The starting design is a 68-residue helical minibinder that rests its second and third helices against a DinB family protein.

Target sequence: MFTTQRELHERLTADMAANHERIATLCRPLDARQLEHRPAEGSWSVGEVLEHLLVANELFLAPVAALVQAAPRDPAAPSRPWRPTRLGAFFIRTVERGKPLAAPKALRPQTPRPDVLESYLAFDARFASVLADAADRDWNKLRFAPPLARWVPLRFNVGDGFRFHAGHVRRHLAQIERAVAHL

Starting binder sequence: NKEMKKEYRKKFEKQAIKLKKKLKNSSDSDEKEFIQNQLDIAITLIKQLKSDKPVSKKTLEFFLYQLN

The binder covers a hydrophobic surface that includes target Leu87, Phe90, Phe91, Trp151 and Leu154, bordered by target Arg86 and Arg93. Nothing here is measured: structures and binding effects alike are computed predictions. Each trial mutates the baseline, the best binder so far.

Does Asn37Phe/Ile41Ala help or hurt binding? It is predicted to hurt greatly. In binder helix 2, Asn37 only grazes the target, while Ile41 lies against target Leu87 and Phe90. The variant cannot be placed reliably. Alanine may leave a hole, or phenylalanine may crowd the edge.

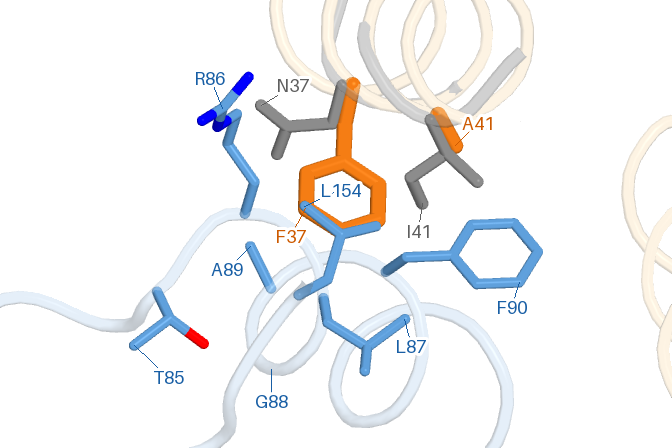
Asn37Phe/Ile41Ala overlaid on the baseline pose, with old side chains gray, new ones orange and target residues, including Arg86, Leu87 and Phe90, blue. Each close-up shows one of several predicted models, with close polar atoms joined by dashes; the text counts only contacts that most of the models share.

How does Phe34Leu/Val55Ala/Phe62His compare with the baseline? Its predicted affinity falls short. The original residues touch target Phe90 and Arg93, Trp151, and Phe91, respectively. No dependable pose emerges, but smaller or more polar replacements plausibly cover these patches less well.

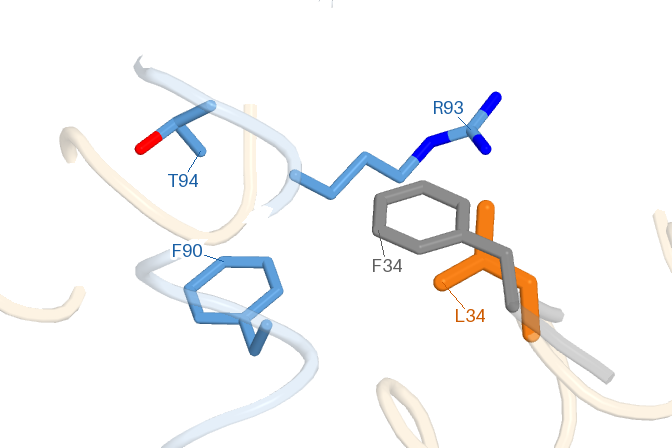
Phe34Leu beside target Phe90, Arg93 and Thr94.

If you introduce Phe34Ile/Gln38Phe/Phe63Val, does binding go down? Yes, predicted binding drops sharply. Binder Phe34 and Gln38 meet target Phe90, and Phe63 in helix 3 meets target Leu87. The new contacts are uncertain, though trading two rings for beta-branched side chains could weaken both packing and helices.

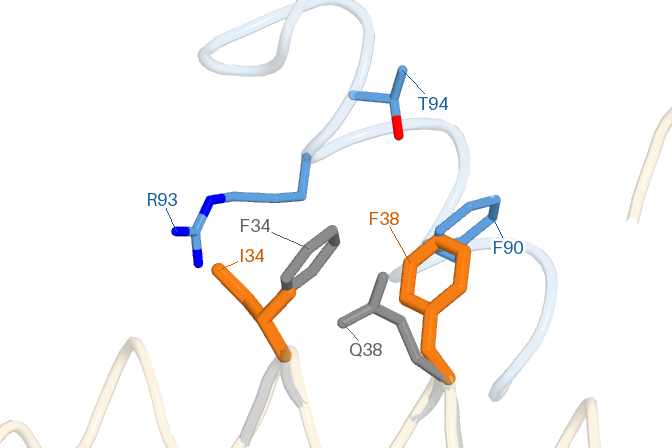
Phe34Ile/Gln38Phe overlaid on the baseline pose, near target Phe90, Arg93 and Thr94.

Does Ile41Phe help or hurt? Neither, according to the prediction, so the baseline stays. The ring keeps target Leu87 and Phe90 and adds Leu154. Other contacts rearrange, with binder Gln48 losing its hydrogen bond to the target Trp151 backbone, so gains and losses may cancel.

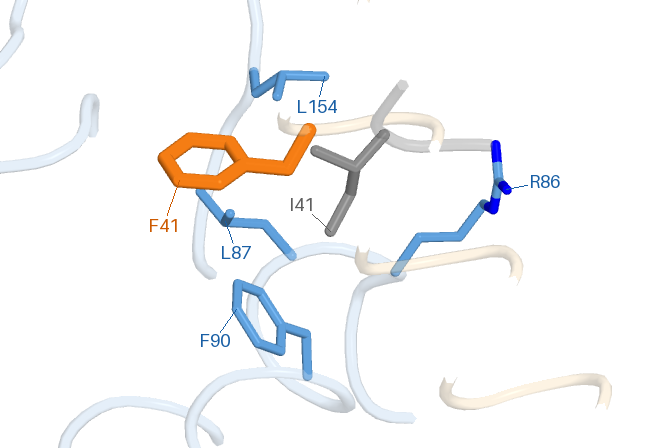
Ile41Phe among target Arg86, Leu87, Phe90 and Leu154.

How does Asp40Asn/Asn68His measure up to the baseline? It is predicted to bind more weakly. Binder Asp40 lies against target Arg86, and the terminal Asn68 hydrogen-bonds through its backbone to target Lys99. Without a trustworthy pose for the variant, the contacts cannot explain the loss.

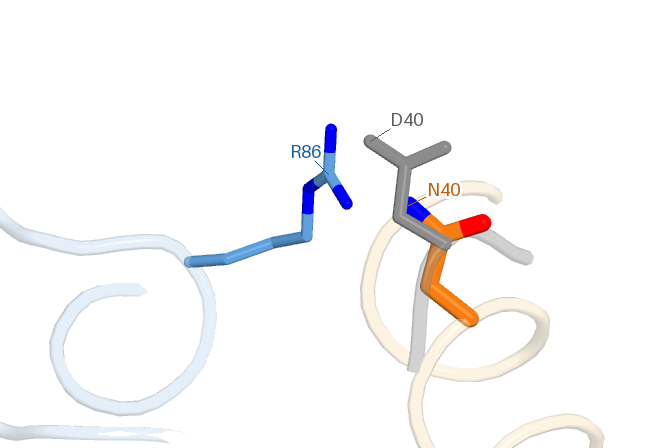
Asp40Asn beside target Arg86.

Does binding fall with Asp30Leu/Phe62Met? Yes, it is predicted to fall. Binder Asp30 only brushes target Arg93, whereas Phe62 in helix 3 rests on target Phe91. The variant's placement is uncertain. Flexible methionine may replace a ring poorly, but either mutation could be responsible.

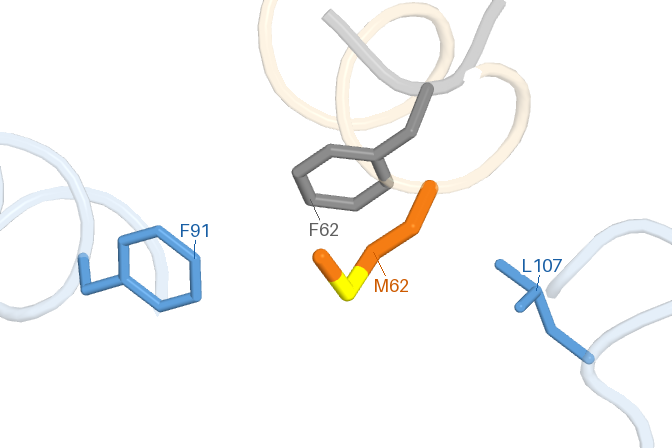
Phe62Met near target Phe91 and Leu107.

Is Gln15Ala/Lys32Arg/Ser56Pro a help or a hindrance to binding? A hindrance, in the prediction. Binder positions 15 and 32 make no lasting target contact before or after. In the binder's loop, Ser56 hydrogen-bonds to target Trp151; proline merely touches that residue, and binder Leu60 loses contact with it. The missing bond is a plausible cause.

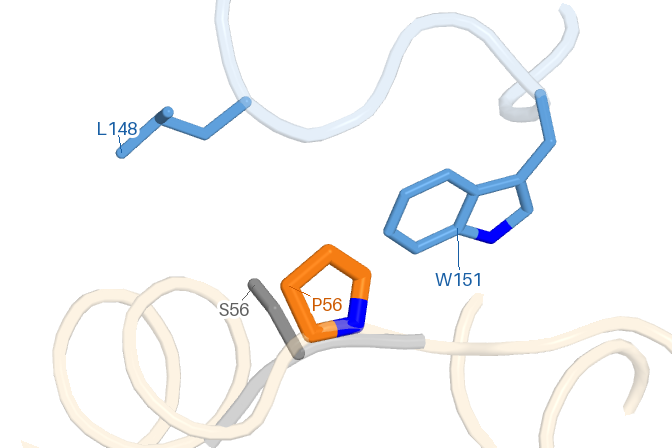
Ser56Pro near target Leu148 and Trp151, with the old binder overlaid on the new pose.

Where does Tyr65Phe stand against the baseline? Its predicted affinity is a close match, and it is not kept. Either ring at this helix 3 position touches target Ala102, and Phe65 also makes a backbone hydrogen bond to target Lys99. The hydroxyl seems dispensable in this design.

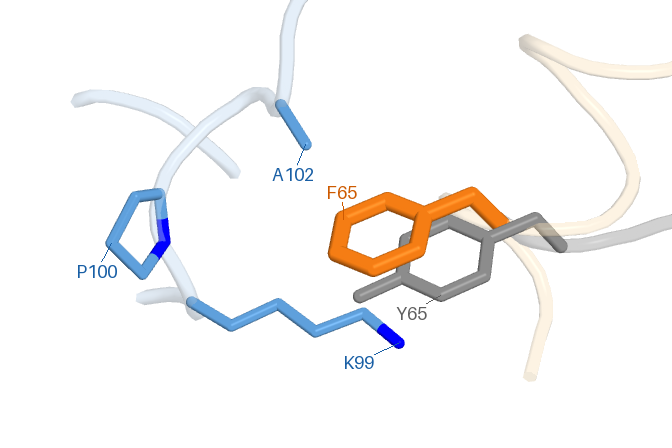
Tyr65Phe beside target Lys99, Pro100 and Ala102.

If you introduce Asp40Phe, does binding go down? No, predicted binding rises greatly, and this becomes the baseline. From helix 2, the ring retains contact with target Arg86 and reaches Leu154, probably burying hydrophobic surface that aspartate cannot. Binder Phe62 also gains target Leu101, while binder Tyr65 meets target Lys99 and hydrogen-bonds to the Pro100 backbone.

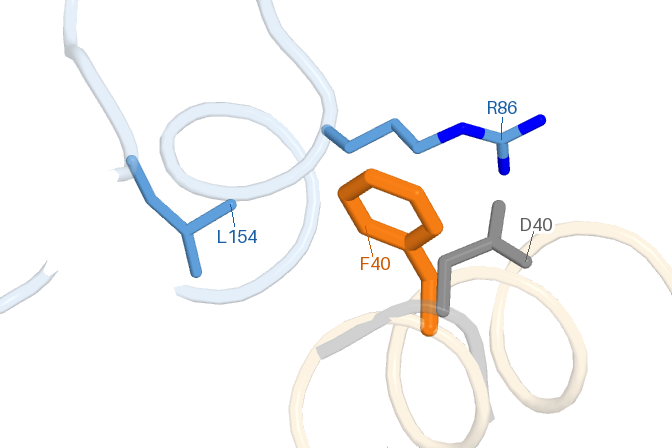
Asp40Phe with target Arg86 and Leu154.

Does Asp30Glu/Glu31Lys/Phe62Tyr help or hurt? It hurts predicted binding badly. In helix 2, Glu30 forms salt bridges with target Arg93 and Arg97, but Lys31 forfeits the existing bridge to Arg93. Binder Tyr62 keeps target Phe91 while exchanging Leu101 for Leu107, and binder Tyr65 releases target Lys99 and Pro100. The charge reversal or the lost loop contacts may outweigh the new bridges.

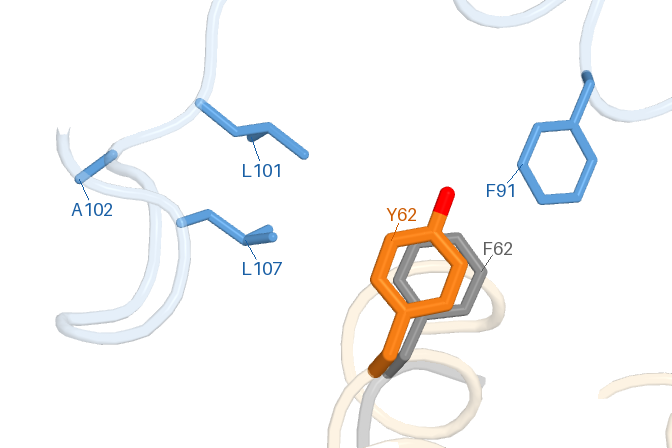
Phe62Tyr among target Phe91, Leu101, Ala102 and Leu107.

How does Asn37Trp/Gln38Val compare with the baseline? Its computed affinity falls far short. In the baseline's helix 2, Asn37 now hydrogen-bonds to target Arg86, and Gln38 leans on target Phe90. The variant has no clear pose. Tryptophan may be too bulky, and valine may be too short or unsettle the helix.

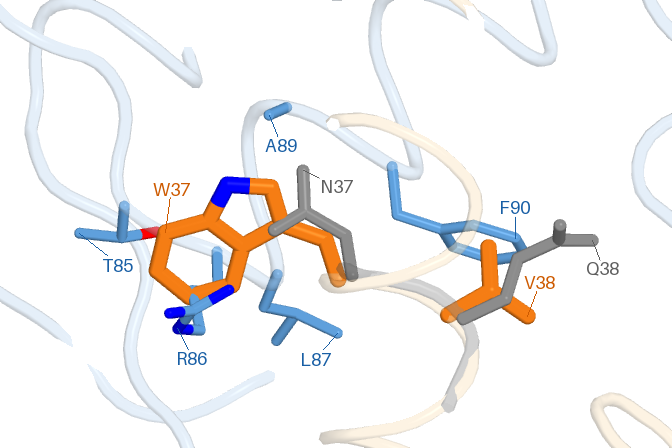
Asn37Trp/Gln38Val overlaid on the baseline pose, near target Arg86, Ala89 and Phe90.

Does Ile41Tyr/Asn68Asp lower binding? Yes, the predicted drop is large. Binder Ile41 sits against target Phe90 and Leu154, and the binder's Asn68 backbone bonds to target Lys99; the new contacts are unresolved. Since phenylalanine is tolerated at 41 in the starting design, burying a hydroxyl is a reasonable suspect, although Asn68Asp may contribute.

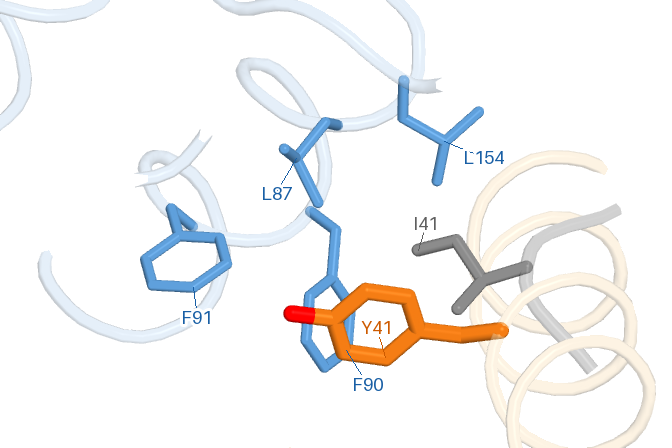
Ile41Tyr among target Leu87, Phe90, Phe91 and Leu154.

Does Leu45Val strengthen or weaken binding? It is predicted to weaken it severely. Leu45 reaches from helix 2 to target Trp151 and Val152, whereas valine, one carbon smaller, holds no stable contact. Binder Ser56, Phe62 and Phe63 also lose target Trp151, Leu101 and Leu87, respectively, suggesting that leucine's reach helps seat the wider interface.

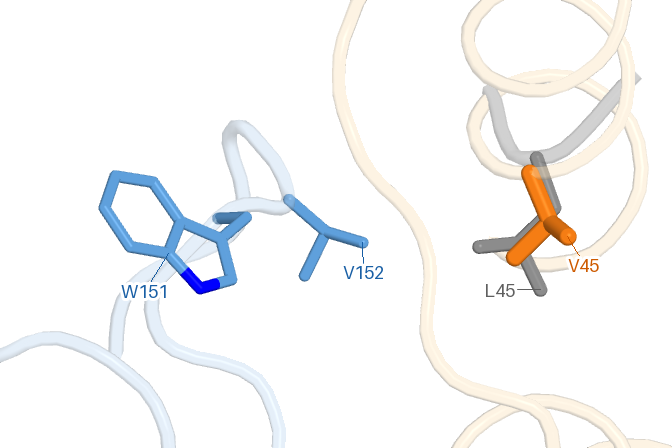
Leu45Val beside target Trp151 and Val152.

How does Gln36Ser/Ser56Asp fare against the baseline? It comes out ahead in predicted affinity, and both mutations carry forward. Binder position 36 skims target Arg86 either way. In the loop, Asp56 preserves the hydrogen bond to target Trp151 and adds packing against it. That may explain the gain, though neither mutation is tested alone.

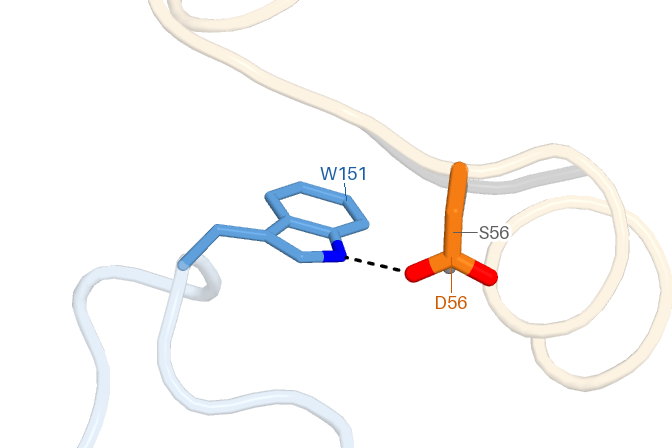
Ser56Asp beside target Trp151.

If you introduce Gln15Leu/Gln38Lys/Lys58Glu, does binding go down? No, it is predicted to go up, and all three join the baseline. Leu15 in helix 1 stays off the interface, and Lys38 lies on target Phe90 as glutamine does. Glu58 in helix 3 gains a contact with target Pro104, a possible contributor that this trial cannot isolate.

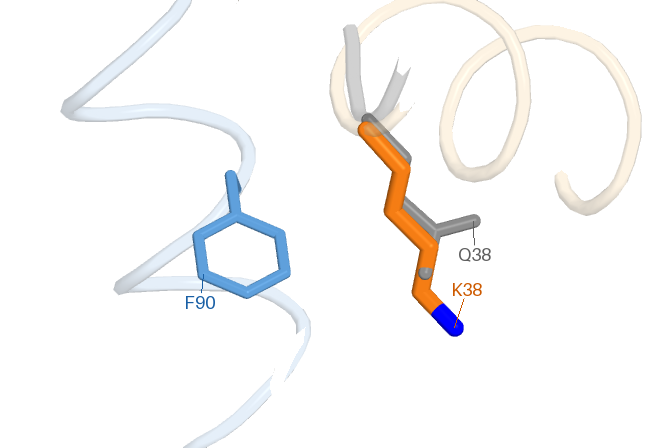
Gln38Lys beside target Phe90.

Does Phe40Gln help or hurt? It hurts predicted binding. Glutamine still touches target Arg86 but loses Leu154, supporting the idea that binder position 40 benefits from reaching that hydrophobic side chain.

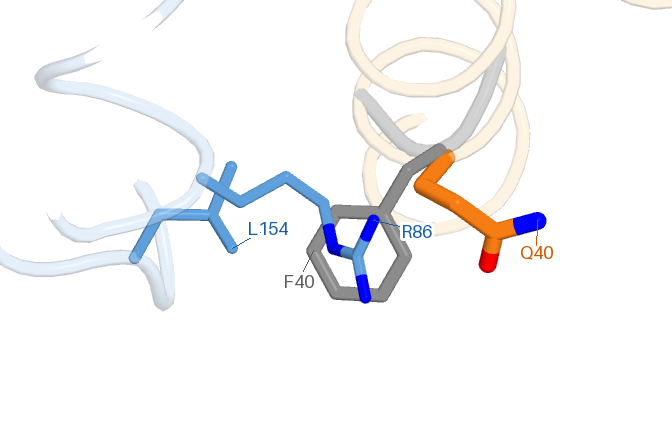
Phe40Gln with target Arg86 and Leu154.

How does Phe34Lys/Glu58Ile compare with the baseline? Its modelled affinity is lower. Binder Lys34 gives up the ring's contact with target Phe90 and brings a positive charge near Arg93, while binder Ile58 loses target Pro104. Repulsion and lost packing could both matter.

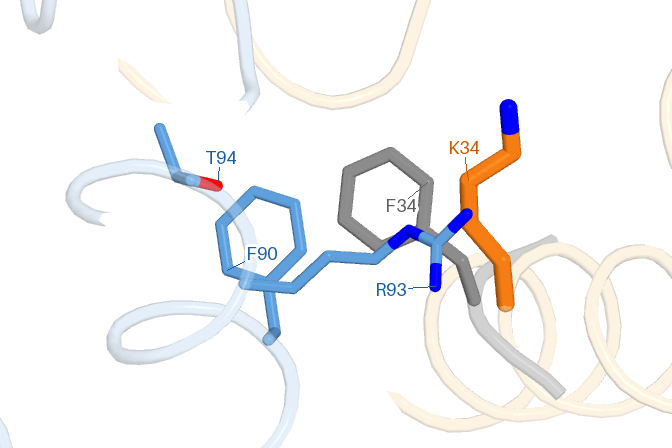
Phe34Lys beside target Phe90, Arg93 and Thr94.

The best design overall carries Gln15Leu/Gln36Ser/Gln38Lys/Asp40Phe/Ser56Asp/Lys58Glu. It is predicted to bind far better than the start, with a confidently modelled interface.

Final binder sequence: NKEMKKEYRKKFEKLAIKLKKKLKNSSDSDEKEFISNKLFIAITLIKQLKSDKPVDKETLEFFLYQLN

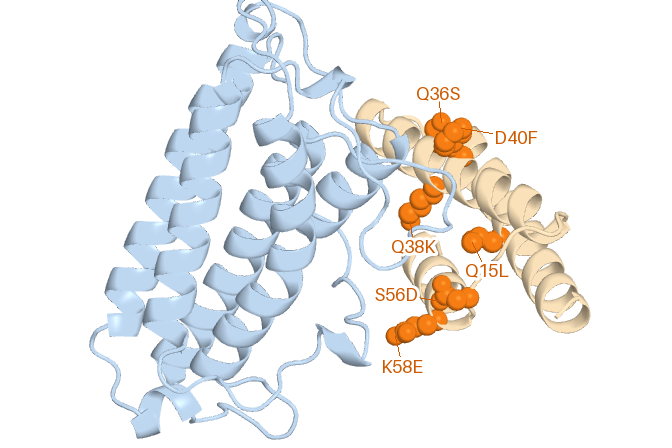
The final complex, with the target pale blue, the binder pale orange and side chains that differ from the start as orange spheres.

Against this target, the predictions favor a broad hydrophobic face: binder Phe34, Ile41, Phe62 and Phe63 over target Leu87, Phe90 and Phe91, with phenylalanine also tolerated at 41. Single mutations give the clearest support to a ring at binder position 40, reaching target Leu154, and to leucine's length at 45, reaching target Trp151.

Around that face, they favor a hydrogen-bond acceptor such as aspartate at binder position 56, an acid at 31 facing target Arg93, and perhaps lysine at 38 and glutamate at 58, although this evidence comes from combined mutations. They argue against shortening binder Leu45 or making position 40 polar and, less certainly, against replacing the interface phenylalanines, putting alanine or tyrosine at 41, or placing lysine beside target Arg93.